The target is the delta subunit of DNA polymerase III from *Staphylococcus*, possibly a single domain of it.

Target sequence: NRSLEHNLFLLTEYIQKNNKVKAIQLVKDLIAMKEEPIKLLALITSNYRLFYQSKILSQKGYSGQQIAKTINVHPYRVKLALNQARHYHLESLLNIIDSCAETDYKLKSSYMDKQLILELFILSL

Starting binder, an 84-residue minibinder: MARRRSRRERIPNLVPLFPAIVAAAPAVKNGASKKEIKKKLKKVEEELEKIDEEDAGRMMYIIGGDEAMTEVFAKQYSKVRRRR

Structure prediction before any mutation:
Amino acid sequence: NRSLEHNLFLLTEYIQKNNKVKAIQLVKDLIAMKEEPIKLLALITSNYRLFYQSKILSQKGYSGQQIAKTINVHPYRVKLALNQARHYHLESLLNIIDSCAETDYKLKSSYMDKQLILELFILSL
Amino acid sequence: MARRRSRRERIPNLVPLFPAIVAAAPAVKNGASKKEIKKKLKKVEEELEKIDEEDAGRMMYIIGGDEAMTEVFAKQYSKVRRRR
């Protein structure tokens, strides 16, 4: 099986390409494989955080290896993050991260089905 | 969280804050000179003065649990709030 980290990068790629059908199906598959929606959201958040951090540091002149050392992430992950981040404005990444925070609150405080909350979040991106 | 601010209202002020935190965190962690640490922390403080509480919350989410960055942010944000 693909690692969870790999699946979450694939998910962000589907979202970036506006392939909501595949993004939703991947979320459904992961939950069917016993992944917790709150944990999935945390990992999604981590990826968008990495995109933002990498993009803004790159704009300040940091190399990919300097970024990796600075934020304590493997250089290969920074390379992948920069490739995806070039498709986003910083404002877009901030808004996605804001939506992650809102969804995290909903998952912890709402009696709605957690999978539905996560799927609606994906559709809103 | 029910409240949303328009994304168009606030982006320019957040852009310099994260790099300032990034520059300060290793200096504090690795024991740069006290003069350099103070200079970098002052820069963080200056950028924090330009943002509101909602944007401060966003920055905490962007930092994402990094211990050194969290310490820098929390300390400097407390100073800014105390002066207001």
């Amino acid at each position: 099986n693909r690692s969870l980290e790999h699946n979450l990068f694939l998910l962000t790629e589907y979202i970036q390409k506006n392939n909501k059908v595949k993004a939703i199906q991947l979320v459904k598959d992961l939950i069917a494989m016993k992944e917790e929606p709150i944990k999935l959201l945390a990992l999604i958040t981590s990826n968008y955080r990495l995109f933002y951090q990498s993009k803004i540091l790159s704009q300040k002149g940091y190399s990919g290896q300097q970024i990796a050392k600075t934020i304590n992430v493997h250089p290969y992950r920074v390379k992948l993050a920069l490739n995806q981040a070039r498709h986003y404005h910083l404002e877009s990444l901030l808004n996605i991260i804001d939506s992650c925070a809102e969804t995290d609150y909903k998952l912890k405080s709402s009696y709605m089905d957690k999978q539905l909350i996560l799927e609606l979040f994906i559709l809103s991106l | 969280m029910a409240r949303r601010r328009s994304r168009r209202e606030r982006i320019p002020n957040l852009v310099p804050l994260f790099p300032a935190i990034v520059a300060a965190a290793p200096a504090v962690k690795n024991g740069a000179s006290k003069k350099e640490i103070k200079k970098k922390l002052k820069k963080v403080e200056e950028e924090l003065e330009k943002i509101d509480e909602e944007d401060a919350g966003r920055m905490m989410y962007i930092i994402g649990g990094d211990e050194a960055m969290t310490e820098v942010f929390a300390k400097q944000y407390s100073k800014v709030r105390r002066r207001r």

Every structure and every outcome below was computed, not measured: binding is a prediction inferred from a model's confidence in the interface.

## F18V/Y61L

This variant changed two aromatic residues of the binder, Phe18 in helix 1 and Tyr61 in helix 3. It was predicted to bind much more weakly than the template, which at this point was the starting design. In the template, Phe18 lay against the target's Gln53, Ile56 and Leu57. Tyr61 sat among the target's Thr45, Ile97, Cys100 and Ala101, while its backbone hydrogen-bonded to the target's Arg49. With both replacements in place, the model could not position either residue reliably. Valine and leucine are smaller than the aromatic residues they replaced, so lost contact area is a plausible cause, but the pair does not show which change mattered more. The template was kept.

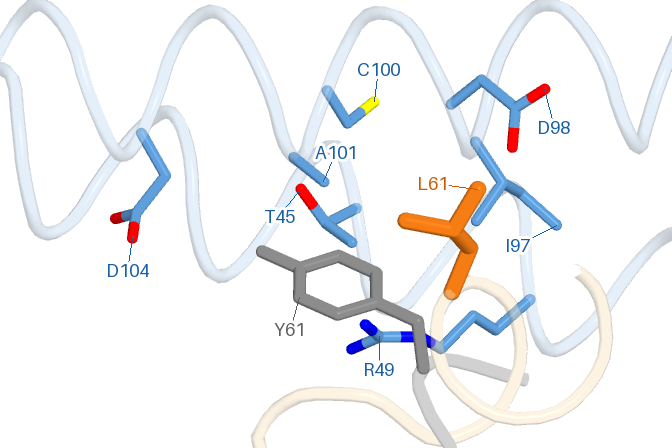
Close-up of Y61L, with the old side chain in gray, the new one in orange and the target's residues, including Thr45, Arg49, Ile97, Cys100 and Ala101, in blue. Only one of the repeated predictions is pictured each time, with dashes for its possible hydrogen bonds; only those that persist from model to model count as bonds in the text.

## I62Q/G64N

The next variant replaced Ile62, near the end of the binder's helix 3, and Gly64, in the loop that follows. The prediction was again much weaker binding than the template's. Ile62 had rested on the target's Tyr52 and Leu94, and its backbone had hydrogen-bonded to the target's Arg49 and Gln53. Gly64 had made only slight contact with Arg49. Neither new residue was placed with confidence. Glutamine is polar where isoleucine had offered a greasy surface to Leu94, which may have contributed, though the effect of G64N cannot be separated out. The starting design remained the template.

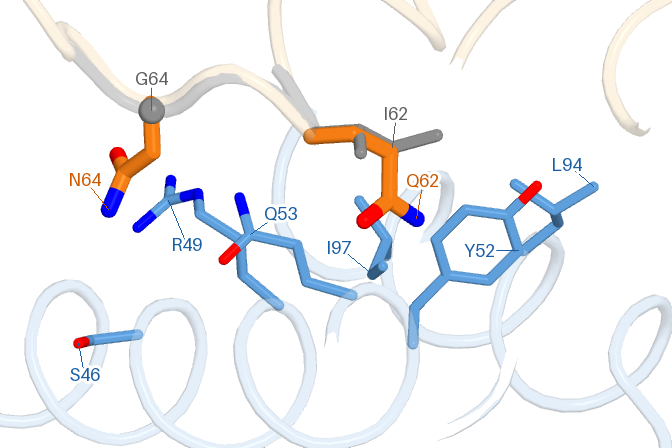
Close-up of I62Q and G64N, with the variant laid onto the earlier design's pose and target residues including Arg49, Tyr52, Gln53 and Leu94.

## P19A/Y61E

Here Pro19 in helix 1 became alanine and Tyr61 in helix 3 became glutamate. The variant was predicted to bind far worse than the template. Pro19 had touched the target's Ile56 and the side chain of its Lys60, and Tyr61 had held the same contacts with Thr45, Ile97, Cys100, Ala101 and Arg49 as before. Both new residues lost a dependable position in the model. Glutamate brings a negative charge to a site lined partly by the nonpolar Ile97 and Ala101, a likely handicap, but P19A may have had a share in the result. The template did not change.

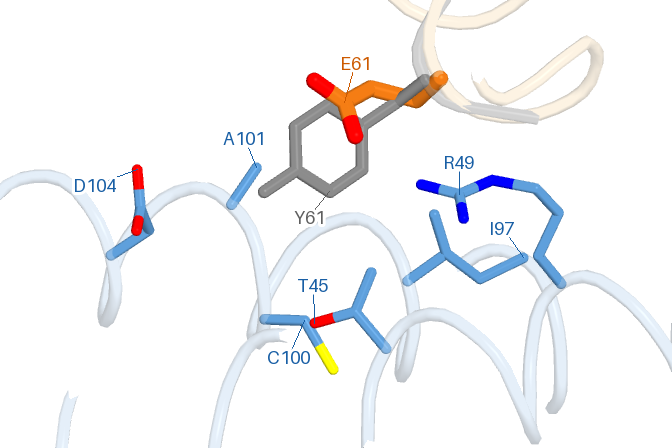
Close-up of Y61E, with target residues including Thr45, Arg49, Ile97, Cys100 and Ala101.

## R4Q/R7Y

Two arginines in the binder's N-terminal loop were replaced, Arg4 by glutamine and Arg7 by tyrosine. The variant was predicted to bind about as well as the template. Position 4 had no lasting contact with the target before or after. Arg7 had lain against the target's Glu91 and Asn95, and Tyr7 kept only the contact with Asn95. Losing a positively charged neighbor for Glu91 might have been expected to cost something, yet no clear penalty appeared, which suggests that the Arg7 contact was contributing little in this context. With no gain to carry forward, the starting design stayed the template.

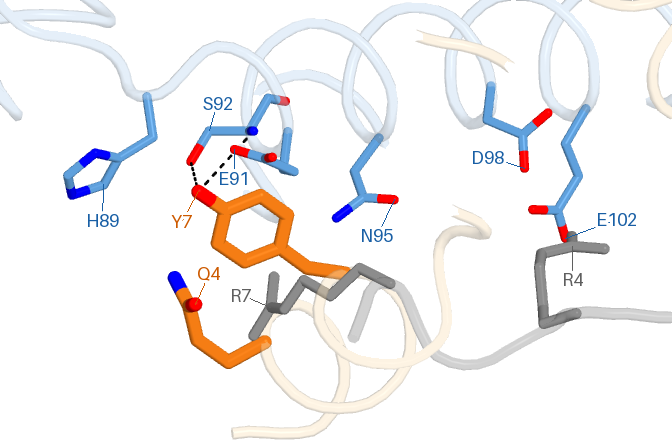
Close-up of R7Y and R4Q, with target residues including Glu91, Asn95 and Asp98.

## L14F/D66N

This variant enlarged Leu14 in helix 1 to phenylalanine and turned Asp66, in the loop between helices 3 and 4, into asparagine. It was predicted to bind much more tightly than the template. Leu14 had only grazed the target's Tyr52 and Leu94, whereas Phe14 settled firmly against Leu94. Position 66 went from no lasting contact to a slight one with the target's Ile71. Elsewhere, the binder's Arg58 also came to rest on Leu94 and Ile62 reached Ile97, while Arg7 lost its contact with Asn95. The larger nonpolar surface of Phe14 probably helped, but the two replacements were not tested apart. Both were carried forward in the new template.

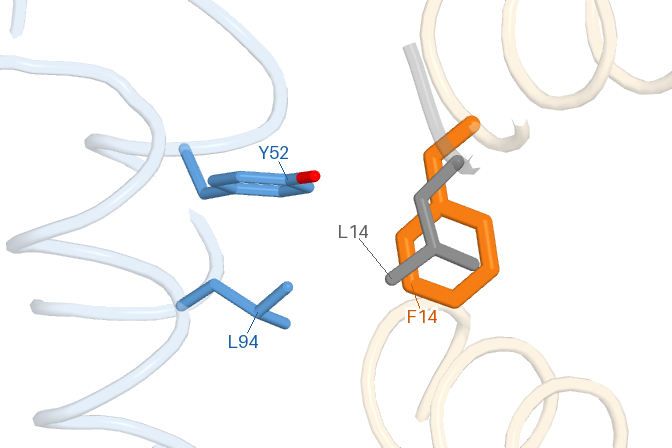
Close-up of L14F, with the target's Tyr52 and Leu94.

## V22L

A single replacement lengthened Val22, in the binder's helix 1, to leucine. The variant was predicted to bind much worse than the template. Val22 had nestled against the target's Leu57 and Thr70, and Leu22 could not be placed with confidence. Because nothing else changed, the loss belongs to this position. Both side chains are nonpolar, so the likeliest difference is size: the extra bulk of leucine may not have fitted here. The contacts alone do not prove this. Val22 was retained.

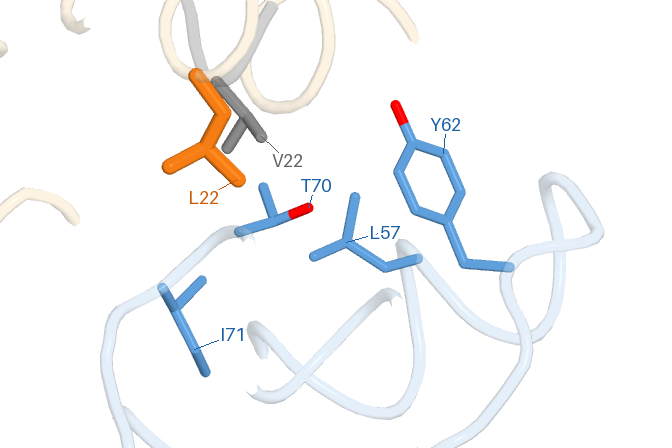
Close-up of V22L, with the target's Leu57, Tyr62, Thr70 and Ile71.

## R58N/I62G

Two helix 3 residues changed together, Arg58 to asparagine and Ile62 to glycine. Predicted binding was much weaker than the template's. Arg58 had formed a salt bridge with the target's Asp98 and lain along Leu94. Ile62 had touched Tyr52, Leu94 and Ile97, with its backbone hydrogen-bonded to Arg49 and Gln53. The model had no reliable position for either replacement. Asparagine has no charge with which to form the salt bridge, and glycine has no side chain to cover the nonpolar residues, so both changes could plausibly have hurt. Their separate costs remain unknown, and the template stood.

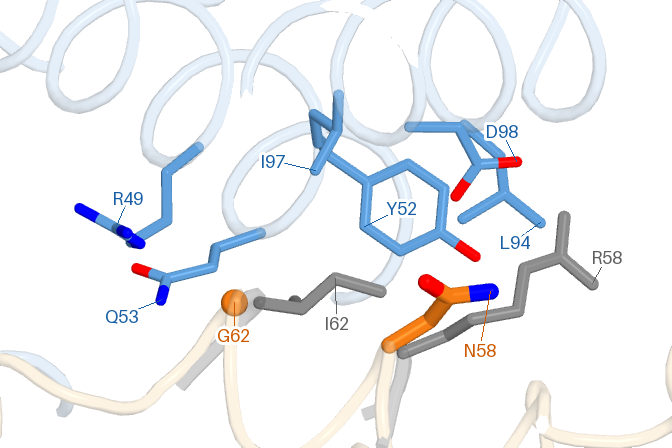
Close-up of I62G and R58N, with the variant laid onto the earlier design's pose and target residues including Arg49, Tyr52, Gln53, Leu94, Ile97 and Asp98.

## R58Y

This variant replaced Arg58 alone, with tyrosine. It was predicted to bind much more weakly than the template. Tyr58 was still modelled against the target's Asp98, but the salt bridge was gone and so was the contact with Leu94. Tyrosine is large enough to reach the acidic residue, yet it carries no positive charge to pair with it. That missing charge is the most likely reason for the drop, and here no second replacement clouds the reading. Arg58 stayed in the template.

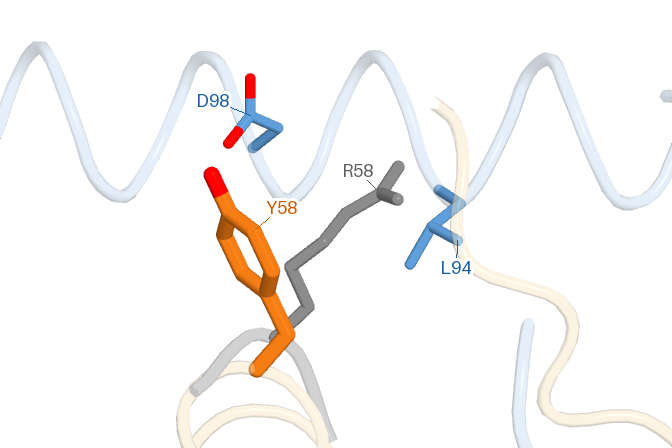
Close-up of R58Y, with the target's Leu94 and Asp98.

## F14W/F18V

Both replacements lay in helix 1: Phe14, introduced earlier, became tryptophan, and Phe18 became valine. The variant was predicted to bind far worse than the template. Phe14 had rested on the target's Leu94, and Phe18 on Gln53, Ile56 and Leu57. Neither new side chain was positioned with confidence. Valine offers less nonpolar surface than phenylalanine, which fits the loss, as it did when F18V was paired with Y61L. Whether tryptophan would be tolerated at position 14 by itself cannot be told from this pair. The template was unchanged.

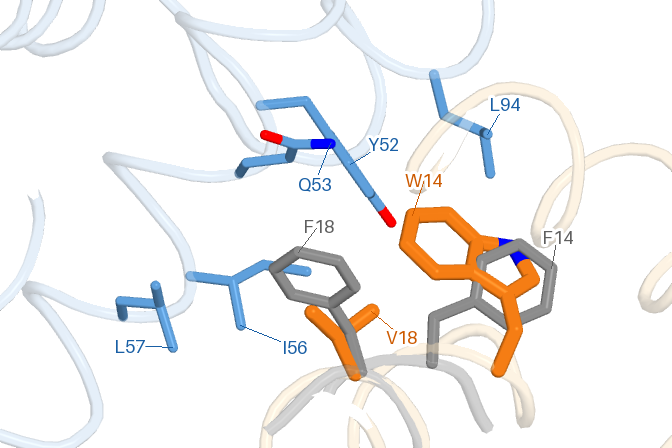
Close-up of F18V and F14W, with the variant laid onto the earlier design's pose and the target's Tyr52, Gln53, Ile56, Leu57 and Leu94.

## I62D

Ile62 in helix 3 was replaced by aspartate, with no other change. Much weaker binding than the template's was predicted. The isoleucine had covered parts of the target's Tyr52, Leu94 and Ile97, and its backbone had bonded to Arg49 and Gln53. Asp62 had no trustworthy position in the model. A negative charge is poorly suited to a surface that includes Leu94 and Ile97, and this probably outweighed any attraction to the nearby Arg49. As a lone replacement, I62D ties a large loss directly to this position. The template kept its isoleucine.

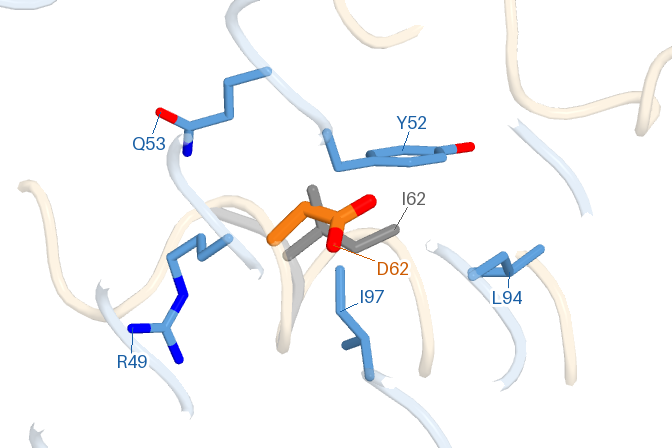
Close-up of I62D, with the variant laid onto the earlier design's pose and the target's Arg49, Tyr52, Gln53, Leu94 and Ile97.

## R58I/I62N

This variant put a nonpolar residue at position 58 and a polar one at position 62. It was predicted to bind much worse than the template. The salt bridge from Arg58 to the target's Asp98 disappeared, along with the contacts Ile62 had made to Tyr52, Leu94 and Ile97, and neither new residue was placed dependably. Isoleucine cannot pair with an acid, and asparagine is a poor match for nonpolar neighbors. Both mismatches agree with the single replacements R58Y and I62D, although this pair cannot apportion the loss. The template was kept.

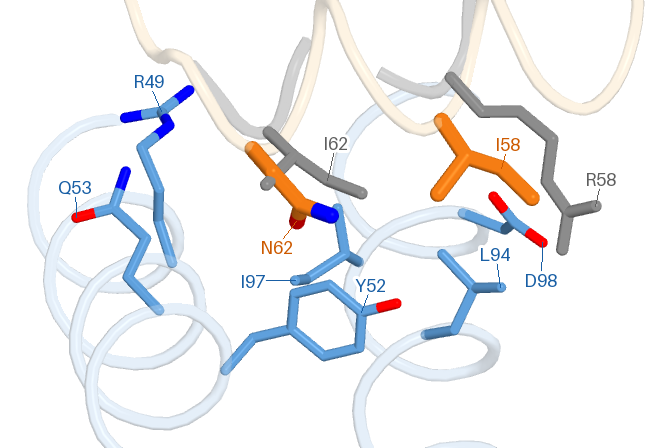
Close-up of I62N and R58I, with the variant laid onto the earlier design's pose and target residues including Arg49, Tyr52, Leu94, Ile97 and Asp98.

## F18H

Phe18 in helix 1 was changed to histidine, on its own. The variant was predicted to bind much more weakly than the template. The phenylalanine had been in contact with the target's Gln53, Ile56 and Leu57, and His18 could not be placed with confidence. Histidine is also aromatic, so a ring alone was evidently not enough. Its greater polarity is the probable problem next to Ile56 and Leu57. The result shows that position 18 is sensitive without help from any second change. Phe18 was retained.

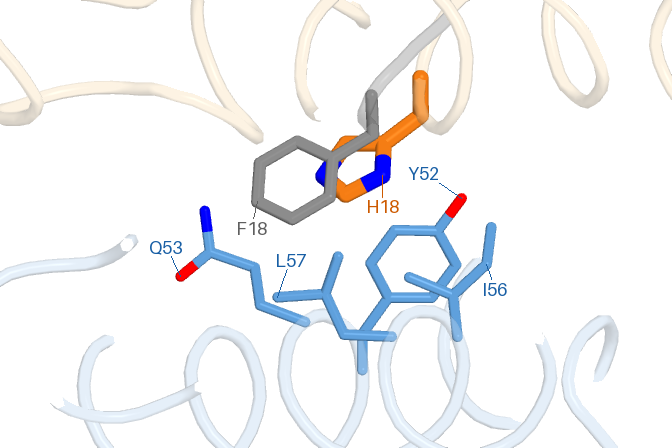
Close-up of F18H, with the target's Tyr52, Gln53, Ile56 and Leu57.

## F18Y/R58V

Phe18 became tyrosine and, in helix 3, Arg58 became valine. Predicted binding fell far below the template's. The model lost confidence in both positions, and with them went the contacts to Gln53, Ile56 and Leu57 and the salt bridge to Asp98. Valine has no charge to offer Asp98, which alone could account for much of the loss, given the outcome of R58Y. Tyrosine differs from phenylalanine only by a hydroxyl group, and its own effect at position 18 is left open. The template did not change.

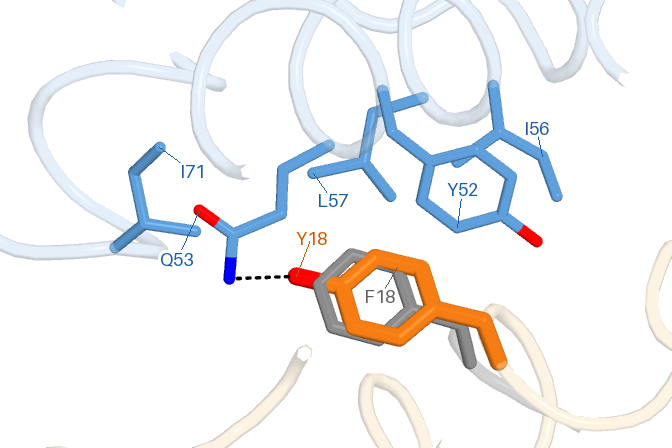
Close-up of F18Y, with the target's Tyr52, Gln53, Ile56, Leu57 and Ile71.

## I11F

Ile11, in the loop before helix 1, was replaced by phenylalanine. The variant was predicted to bind more tightly than the template. Ile11 had touched only the target's Glu91, while Phe11 spread across Leu90, Glu91 and Leu94. The binder's Arg7 also gained a salt bridge with Asp98. The broader nonpolar surface of phenylalanine is a reasonable explanation, since it reached two leucines that isoleucine had not. As the only replacement, I11F can be credited with the gain, and it became part of the new template.

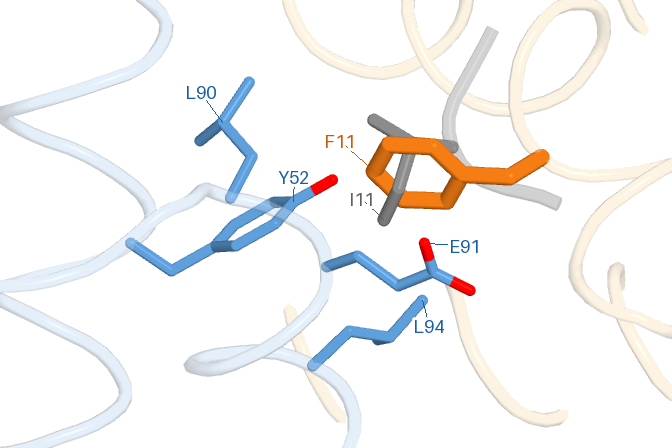
Close-up of I11F, with the target's Tyr52, Leu90, Glu91 and Leu94.

## P19L/K34E

Pro19 in helix 1 became leucine, and Lys34 in helix 2 became glutamate. The variant was predicted to bind better than the template. Leu19 kept the contacts with the target's Ile56 and Lys60, and position 34 had no lasting contact in either design. Other changes were mixed. Phe11 gained Asn95 but lost Leu90, Tyr61 regained Cys100, and the backbone of Gly64 hydrogen-bonded to Arg49. Meanwhile, Arg7 lost its salt bridge with Asp98, and Val22 its contact with Leu57. These shifts do not clearly explain the gain, nor can it be assigned to one replacement. Both were carried forward.

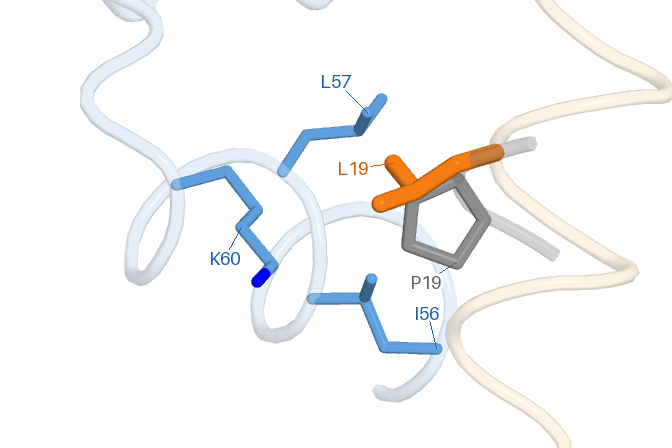
Close-up of P19L, with the target's Ile56, Leu57 and Lys60.

## R5L/P12A

Two loop residues near the binder's N-terminus were replaced, Arg5 by leucine and Pro12 by alanine. The variant was predicted to bind worse than the template. Neither position held a lasting contact with the target before or after. The differences appeared in their neighbors: Phe11 lost its contacts with Glu91 and Asn95, while Arg7 gained one with Glu91. An indirect effect on how the loop presents Phe11 is possible, but the contacts do not establish it or say which replacement was responsible. The template was left as it was.

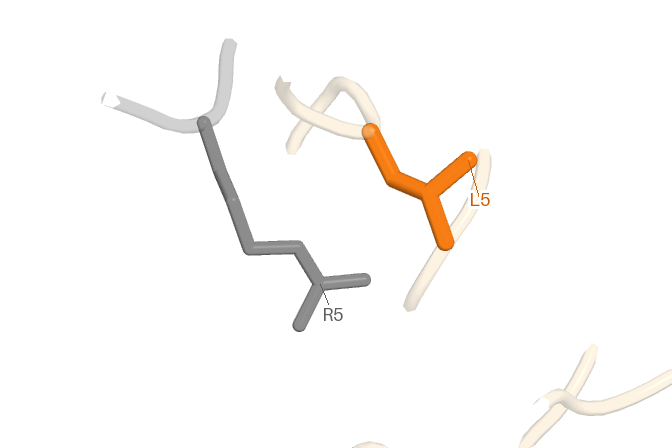
Close-up of R5L, with the old binder laid onto the new pose and no target residue close enough to be drawn.

## The final design

The best design overall was therefore the template that carried I11F, L14F, P19L, K34E and D66N. It was predicted to bind much more tightly than the starting design.

Final binder: MARRRSRRERFPNFVPLFLAIVAAAPAVKNGASEKEIKKKLKKVEEELEKIDEEDAGRMMYIIGGNEAMTEVFAKQYSKVRRRR

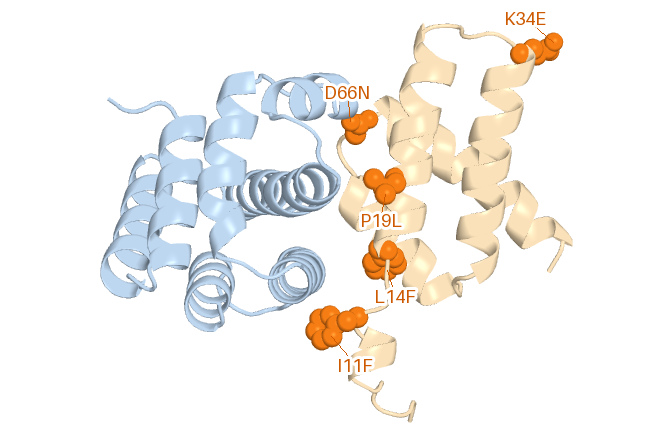
The whole final complex, with the target in pale blue, the binder in pale orange and the side chains that differ from the start shown as orange spheres.

## What this target wants from a binder

The predictions favor a nonpolar helix 1 set against the target's helices. Phenylalanine was best at position 18, beside Gln53, Ile56 and Leu57: histidine failed there alone, and valine and tyrosine failed in pairs. Valine suited position 22 better than leucine. Phenylalanine at position 11 was a clear gain near Glu91 and Leu94. At position 14 it came with a large gain, shared with D66N, whose asparagine side chain hydrogen-bonded to the backbone of Ile71 in the final model. Leucine was acceptable at position 19, though its own benefit was not isolated.

In helix 3, the predictions favor arginine at position 58 to pair with Asp98, since none of the uncharged replacements held up. They favor isoleucine at position 62, near Tyr52 and Leu94, where polar, acidic or absent side chains all accompanied large losses. Tyrosine looks best kept at position 61, although leucine and glutamate were tried there only alongside other changes.

What to avoid, on these predictions, is charge or added polarity at positions 18 and 62, and loss of the positive charge at 58. Position 7 seemed more forgiving, at least in the starting design. Residues without target contacts still deserve care, because R5L/P12A was predicted to weaken binding without touching the target directly.